# Shaping a minibinder for an aldehyde-activating protein

The target is an aldehyde-activating protein from Gammaproteobacteria. Its binding site spans a helical stretch, strands and several loops.

Target sequence: MKSYYGKCACGNAEYSITLPQDLSCYTPRACDCDFCTSRKVEYLSDSAGRIEIRSVLPLQRLKQGSNQATFLSCPTCATILGVAYITDKVSVGAVNATCLVDKAALQPAISASPKQLTAEEKVARWLMLWSSLKITEHE

Starting minibinder, 79 residues: MEEIRYYAREQRAILIALAEYLKRNGKSADEVRRIVMKRHRYNRDAALREAKPEDLPEVKQIFQDMADELNALIDAKPN

Co-folded model of the target and the binder:
Amino acid sequence: MKSYYGKCACGNAEYSITLPQDLSCYTPRACDCDFCTSRKVEYLSDSAGRIEIRSVLPLQRLKQGSNQATFLSCPTCATILGVAYITDKVSVGAVNATCLVDKAALQPAISASPKQLTAEEKVARWLMLWSSLKITEHE
Amino acid sequence: MEEIRYYAREQRAILIALAEYLKRNGKSADEVRRIVMKRHRYNRDAALREAKPEDLPEVKQIFQDMADELNALIDAKPN
């Protein structure tokens, strides 16, 4: 497995994503909702992979619609680092691929219009597709 | 090996949560098993590729124990 790195525009927040395949094998998904389109969010994850997000300042946590997922935004530059689903039992997420240092190696993003899934169907989908997630917001 | 044990614990928690959500959504035990065990095998294969040859028996046992636990969870009746 290989690790790849991303960062926000100002340097406050960064991430690593560890993937079982080369970065050139991955096609990010761009959700076509207004929030994701306006923020240019493109999702990257692998269910066997791992994500660590590190931030000097606490990340801003944003929610959209009725969803149980949380967008993780840099408090200084507003860059979206990723999205998370976190409970007392699990922590999973996807990174914003536009923040990747080596993003040029990725396949072009594809537009995704997921069906109108129920909230519980969305959680199951996230648990199937997203990577394990660790967030470190100090030091 | 400690990295593989940590990885296995993380993936175990995710797969338990996935199985519980699928059962609460009314999926049959067979459908839950198909989805969960496909992911389990994917995770196992990733860990086996990272393991040193001398560690393979322990890695295989860790993932076999998880498979047995997941199957028991899948077959348990919800309350």
């Amino acid at each position: 497995m290989k690790s790849y790195y991303g960062k926000c525009a100002c340097g406050n927040a960064e991430y690593s994503i560890t993937l079982p395949q080369d970065l050139s094998c991955y096609t990010p998904r761009a959700c076509d909702c207004d929030f994701c389109t306006s923020r240019k969010v493109e999702y990257l994850s692998d269910s066997a992979g791992r994500i660590e997000i590190r931030s000097v300042l606490p990340l801003q946590r944003l929610k959209q619609g009725s969803n149980q997922a949380t967008f993780l935004s840099c408090p200084t530059c507003a860059t979206i680092l990723g999205v998370a689903y976190i409970t007392d039992k699990v922590s999973v997420g996807a990174v914003n691929a536009t923040c990747l240092v080596d993003k040029a190696a990725l396949q072009p993003a594809i537009s995704a219009s997921p069906k109108q899934l129920t909230a519980e169907e969305k959680v199951a989908r996230w648990l199937m597709l997203w990577s394990s997630l660790k967030i470190t917001e100090h030091e | 090996m400690e990295e593989i044990r940590y990885y296995a614990r993380e993936q175990r928690a995710i797969l338990i949560a996935l199985a519980e959500y699928l059962k609460r959504n009314g999926k049959s035990a067979d459908e839950v098993r198909r989805i969960v065990m496909k992911r389990h095998r994917y995770n196992r294969d990733a860990a086996l590729r990272e393991a040193k040859p001398e560690d393979l028996p322990e890695v295989k046992q860790i993932f076999q124990d998880m498979a047995d636990e997941l199957n028991a969870l899948i077959d348990a009746k919800p309350n």

The target's helical stretch runs from Glu120 to Met128, its strands supply Arg50, Val92 and Ser132, and its loops supply Met1, Pro20 and Asp46 to Gly49. The binder faces this site with helices 1 and 2. Below, target residues are always identified as such, and all others belong to the binder.

Every structure and binding effect here is inferred by computation rather than observed. Each mutant is made from, and compared with, the current lead, which at first is the starting design.

## The target's Asp46 loop and helical stretch

Q: What does Tyr42Thr, in helix 2, do?

A: Predicted binding is reduced, and the edit is dropped. Tyr42 hydrogen-bonds to target Asp46 and lies against target Asp46 and Ala48, whereas threonine only grazes the alanine. Both side chains carry a hydroxyl, but threonine is probably too short to bring it to the loop.

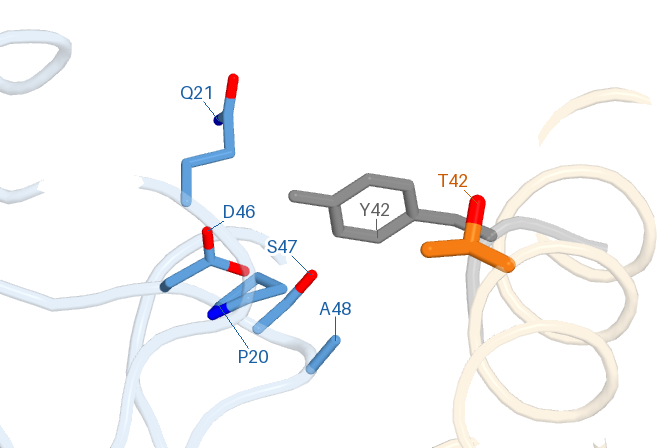
Tyr42Thr beside target Asp46, Ser47 and Ala48, with the old side chain gray, the new one orange and target residues blue. Only one of the repeated predictions is pictured each time, with dashes for its possible hydrogen bonds; only those that persist from model to model count as bonds in the text.

Q: How does Tyr21Phe, in helix 1, fare?

A: The modelled interface deteriorates, so tyrosine stays. Phenylalanine still rests on target Glu120 and Val123, but it trades target Leu127 for Ala124 and has no hydroxyl to bond with target Tyr85. A bulky ring may suit this spot less well without that polar anchor.

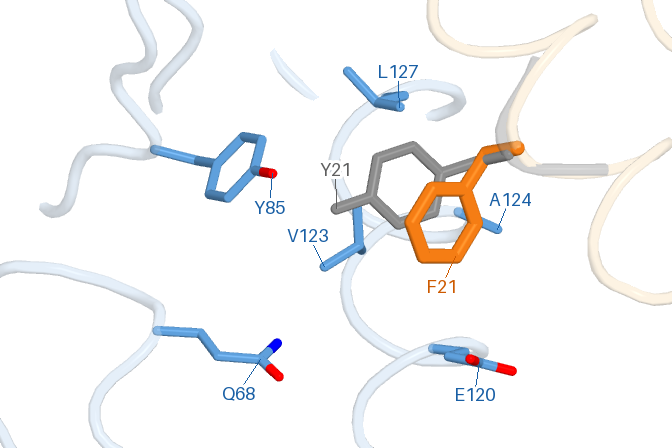
Tyr21Phe among target Tyr85, Glu120, Val123, Ala124 and Leu127.

Q: What follows from Asn25Met, a turn further along helix 1?

A: The modelled interface improves, and this mutant becomes the current lead. Asparagine hardly reaches target Glu120 and Glu121, while methionine settles against both. Its long, flexible side chain plausibly covers the nonpolar stems of these glutamates.

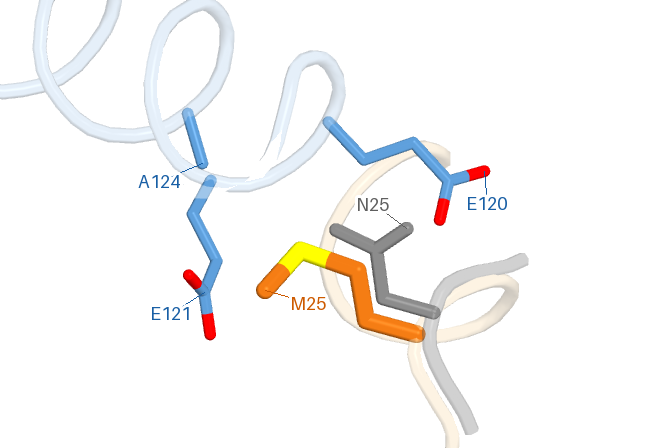
Asn25Met beside target Glu120, Glu121 and Ala124.

## Target Arg50, Met1 and the helical face

Q: Does Tyr6Glu, early in helix 1, make a difference?

A: Predicted binding is essentially unchanged, and the current lead stands. Tyr6 has no lasting contact with the target, while glutamate forms a salt bridge with target Arg50. Arg24 also pairs with target Glu120. Such bridges may gain little because the charges already interact well with water.

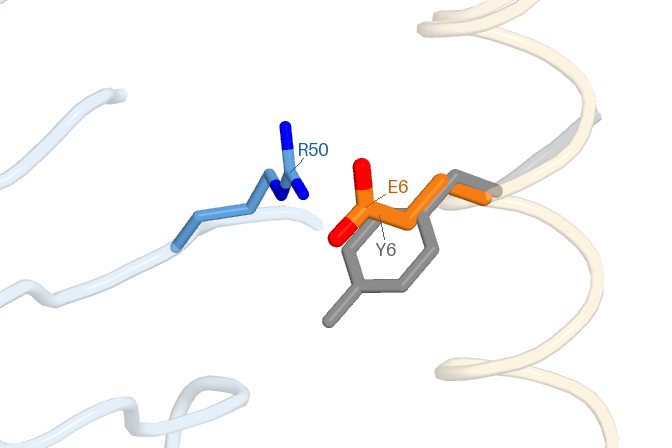
Tyr6Glu with target Arg50.

Q: What about Ile35Asp, in helix 2?

A: The modelled interface is about as good as before, and the edit is set aside. Aspartate lies against target Met128, as isoleucine does. Elsewhere, Ala17 meets target Val90 and Arg39 bonds to the backbone of target Trp130, while Tyr21 loses its bond to target Tyr85. These shifts may cancel.

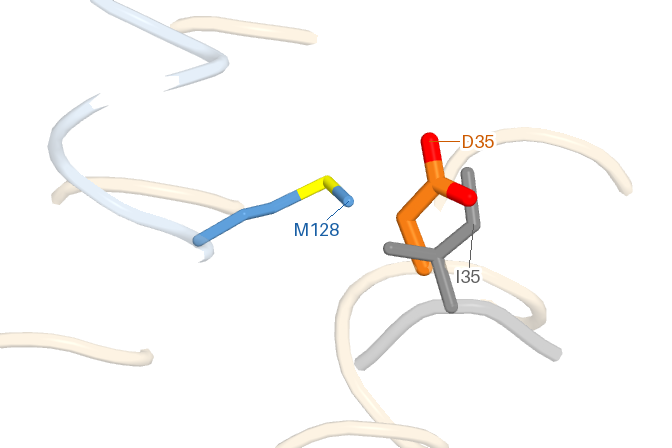
Ile35Asp with target Met128.

Q: What happens when Tyr21Ser and Leu22Ser in helix 1 join Glu50Gln in helix 2?

A: The combination is predicted to destabilize the complex and is not kept. Ser21 loses the bond to target Tyr85 and only skims the helical stretch, and Ser22 gives up a faint contact with target Ala124. Gln50 stays against target Met1 but no longer bonds to its backbone. Thinner packing is a plausible cause, though no single edit can be blamed.

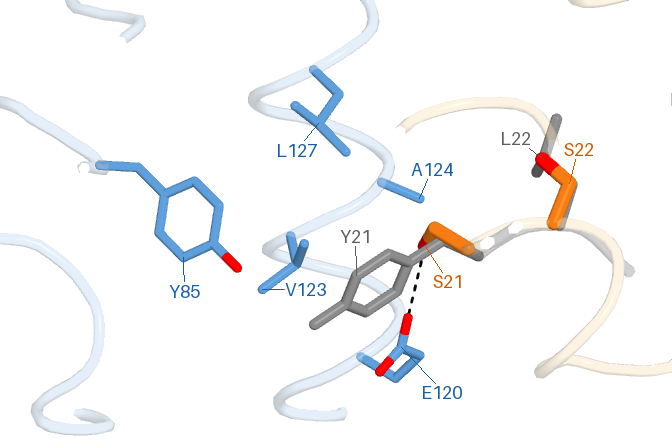
Tyr21Ser and Leu22Ser near target Tyr85, Val123, Ala124 and Leu127.

Q: And when Tyr6Glu and Tyr21Val in helix 1 join Ala46Val in helix 2?

A: Predicted binding is improved, and all three edits enter the current lead. Glu6 pairs with target Arg50, Val21 sits on target Ala124 in place of tyrosine's contacts, and Val46 firms up a light touch on target Met1. Gln11 also bonds to the backbone of target Ser47, and Arg24 pairs with target Glu120. Tyr6Glu alone is neutral, which suggests that the valines or the combination matter. The bond to target Tyr85 appears dispensable in this setting.

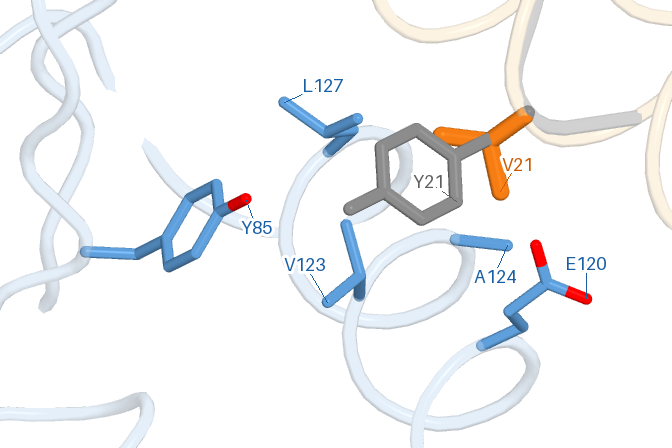
Tyr21Val among target Tyr85, Val123, Ala124 and Leu127.

Q: How does Glu50Trp, in helix 2, compare?

A: Predicted binding stays about level, so glutamate remains. Tryptophan keeps the packing against target Met1 but loses the backbone hydrogen bond, and Tyr7 now touches that methionine too. Extra nonpolar contact may offset the missing bond.

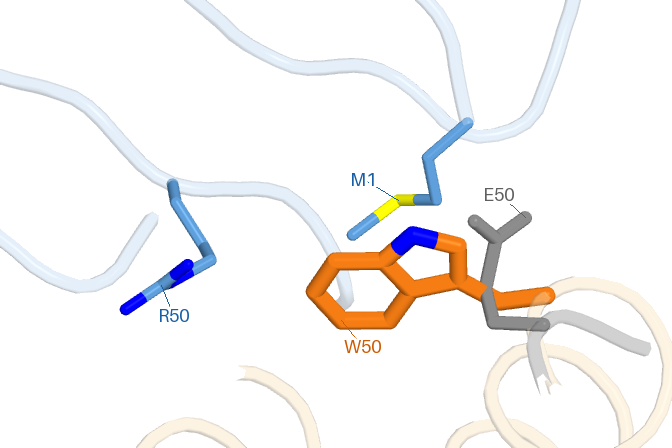
Glu50Trp near target Met1 and Arg50.

Q: What is the effect of Leu18Arg, in helix 1?

A: The modelled interface deteriorates sharply, and leucine is retained. Leu18 nestles among target Ala124, Leu127 and Met128. Arginine keeps the latter two but loses the alanine, and Gln11 loses its bond to target Ser47. The likely cost is placing a charge on a hydrophobic patch with nothing to balance it.

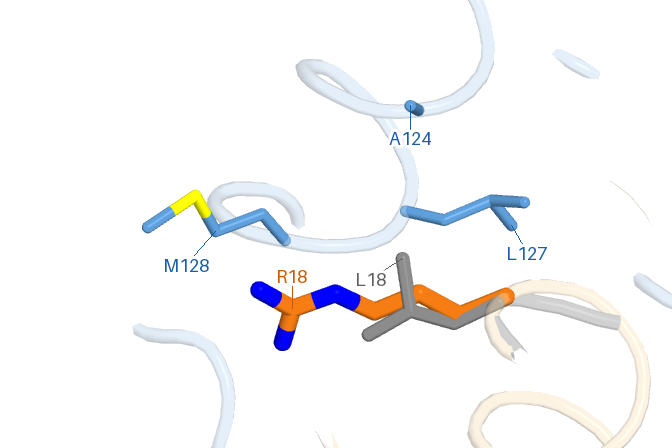
Leu18Arg against target Ala124, Leu127 and Met128.

Q: What comes of Arg24Lys in helix 1, Gln61Arg in helix 3 and Asn79Gln at the C terminus?

A: Together they leave predicted binding much the same, and none is adopted. Lysine preserves the positive charge and the salt bridge to target Glu120, and also leans on that residue. Positions 61 and 79 make no persistent target contact before or after.

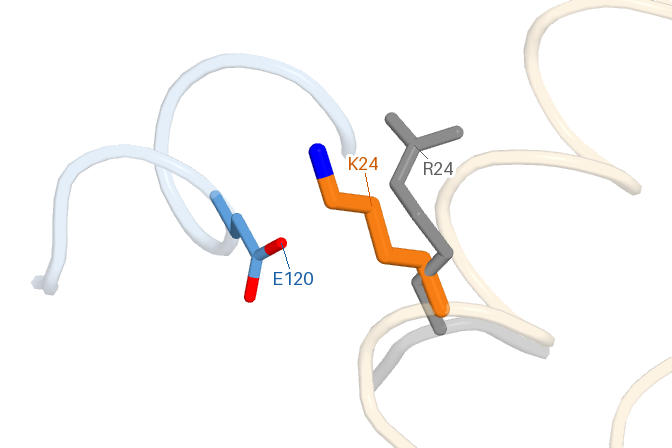
Arg24Lys with target Glu120.

Q: Where does Met25Leu, in helix 1, leave the design?

A: The modelled interface holds steady, and methionine stays. Leucine covers the same target residues, Glu120 and Glu121, suggesting that this position benefits from nonpolar bulk more than from anything unique to methionine.

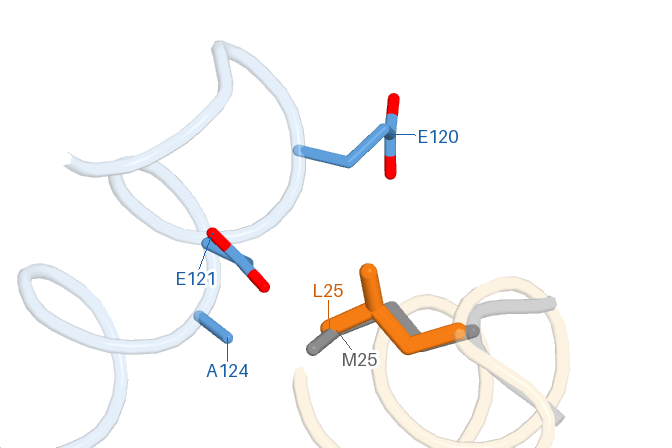
Met25Leu beside target Glu120, Glu121 and Ala124.

## The target's strands and Ser47 loop

Q: What results from Glu10Gln and Leu22Trp in helix 1, with Val46Tyr in helix 2?

A: Predicted binding is reduced, and the current lead stands. Gln10 keeps the hydrogen bond to target Ser132 but, being neutral, loses the salt bridge to target Arg50. Trp22 gains packing on target Ala124 and Met128, and Tyr46 remains on target Met1. Elsewhere, Glu6 loses its salt bridge, Arg39 leaves target Ser47, and Tyr42 loses its bond to target Asp46. These losses may outweigh the added packing, but the edits cannot be judged separately.

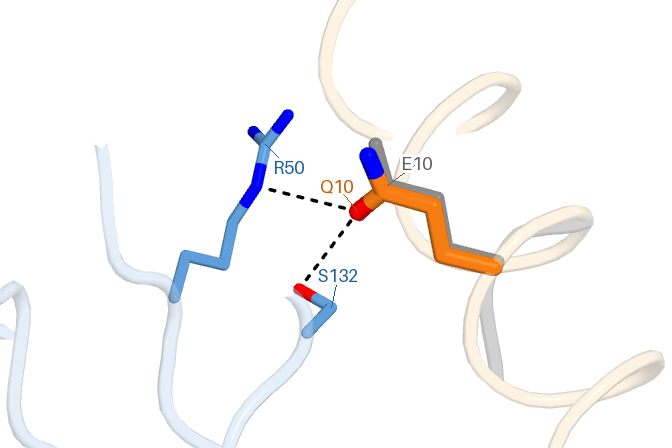
Glu10Gln with target Arg50 and Ser132.

Q: How does the design respond to Gln11Lys, in helix 1?

A: The edit is predicted to stabilize the complex and joins the current lead. Lysine keeps glutamine's bond to the backbone of target Ser47, adds one to the backbone of target Gly49, and lies along target Ala48. Its flexible chain and charged amine probably suit the loop's carbonyl oxygens. The gain comes even though Arg39 loses contacts with target Ser47 and Leu127.

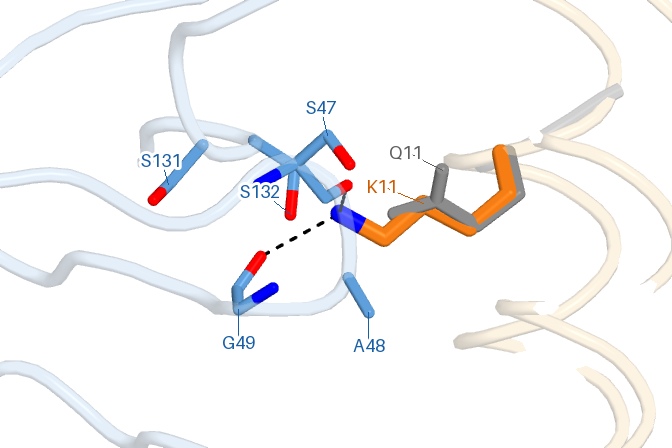
Gln11Lys beside target Ser47, Ala48 and Gly49.

Q: What do Ala19Val in helix 1, Asn43Ser in helix 2 and Lys77Pro in the tail do together?

A: Predicted binding is about unchanged, and the edits are left behind. Position 43 only brushes target Ser47 and Ala48 with either side chain, and the other two have no stable target contact. Ala17 gains packing on target Val90, and Val21 on target Val123, without evident benefit.

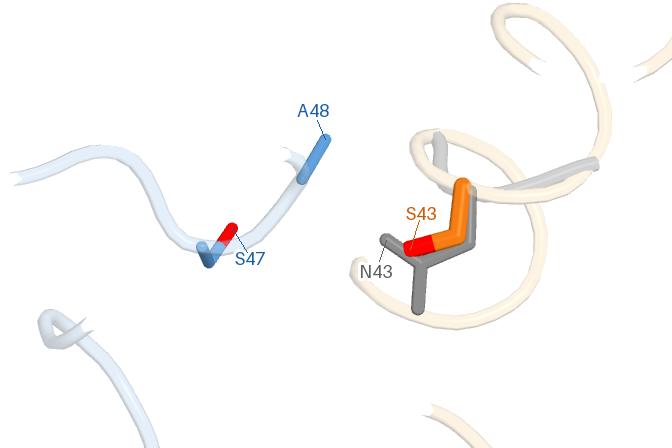
Asn43Ser near target Ser47 and Ala48.

Q: Does Arg39His, in helix 2, alter the picture?

A: The modelled interface neither improves nor deteriorates appreciably, so arginine stays. Histidine still rests on target Met128, but bonds to target Ser47 instead of the methionine's backbone. One polar contact seems to substitute for another.

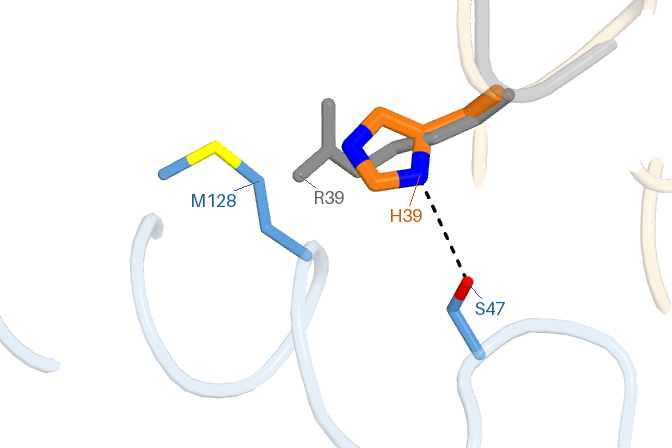
Arg39His with target Ser47 and Met128.

## Target Arg50 and the Lys89 loop

Q: What does Glu3Tyr, at the start of helix 1, do?

A: Predicted binding remains similar, and the edit is not taken up. The salt bridge from Glu3 to target Arg50 disappears, and tyrosine finds no steady partner. Glu6 and Glu10 also pair with that arginine, which may make Glu3 redundant.

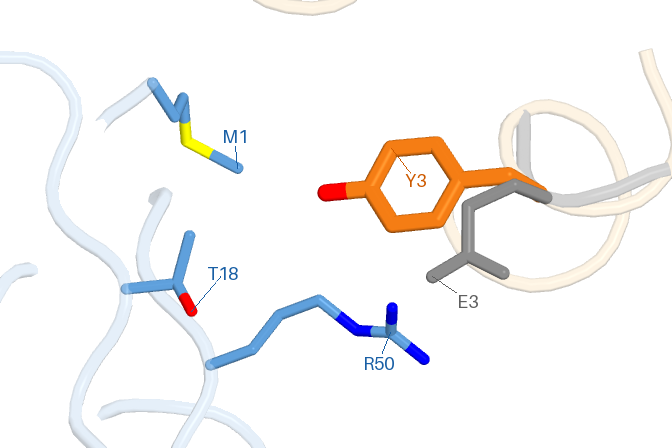
Glu3Tyr near target Met1, Thr18 and Arg50.

Q: And Glu3Trp, at the same position?

A: The complex is predicted to be about as stable as before, and glutamate stays. Tryptophan gives up the salt bridge and makes only glancing contact with target Arg50. As with tyrosine, the charge here appears to matter little.

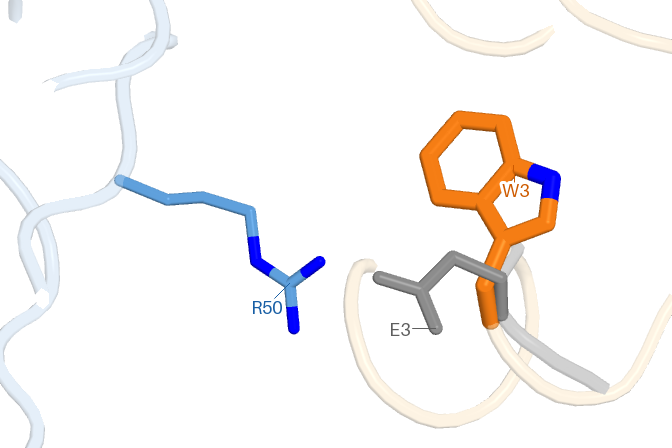
Glu3Trp with target Arg50.

Q: How does Ala17Gln, in helix 1, fare?

A: Predicted binding is effectively unchanged, so alanine remains. Glutamine keeps the contact with target Leu127 and extends to target Lys89 and Val90, while Arg49 loses its bond to the backbone of target Pro20. The contacts do not settle why the wider reach brings no gain.

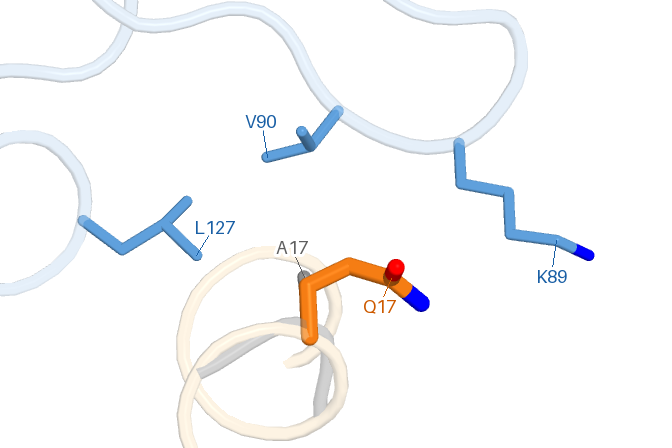
Ala17Gln beside target Lys89, Val90 and Leu127.

## The interface as a whole

The best design is the Gln11Lys mutant, which also carries Tyr6Glu, Tyr21Val, Asn25Met and Ala46Val. Its predicted binding is greatly improved over the start, and its interface is modelled with confidence.

Final sequence: MEEIREYAREKRAILIALAEVLKRMGKSADEVRRIVMKRHRYNRDVALREAKPEDLPEVKQIFQDMADELNALIDAKPN

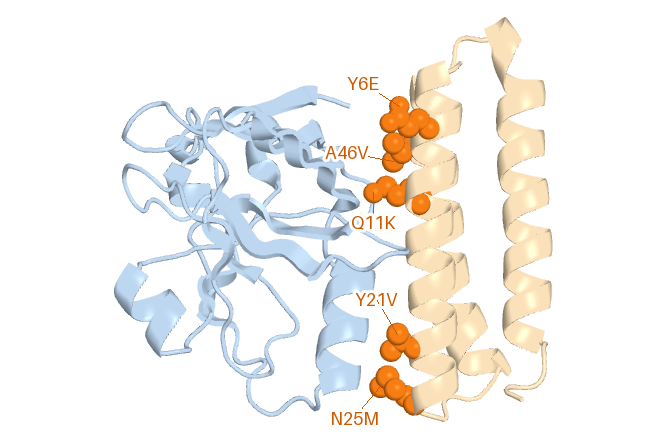
The whole final complex, with the target pale blue, the binder pale orange and side chains that differ from the start as orange spheres.

Along the target's helical stretch, the predictions favor a nonpolar face on helix 1: leucine at 18, and methionine or leucine at 25. Valine serves at 21 in combination with other edits. Ile14 packs on target Val92 and Leu127, though no mutant tests it, and either arginine or lysine at 24 pairs with target Glu120.

At the target's Asp46 to Gly49 loop, they favor long side chains that can donate hydrogen bonds, namely lysine at 11 and tyrosine at 42. Glutamates at 3, 6 and 10 meet target Arg50, although the one at 3 is replaceable. Positions 17, 35, 39 and 50 tolerate the single edits tried.

Above all, the predictions argue against arginine at 18. They also disfavor shortening Tyr42 to threonine and swapping Tyr21 for phenylalanine. With less certainty, because those edits come in groups, they caution against serines at 21 and 22, and against neutralizing Glu10 while adding large rings at 22 and 46.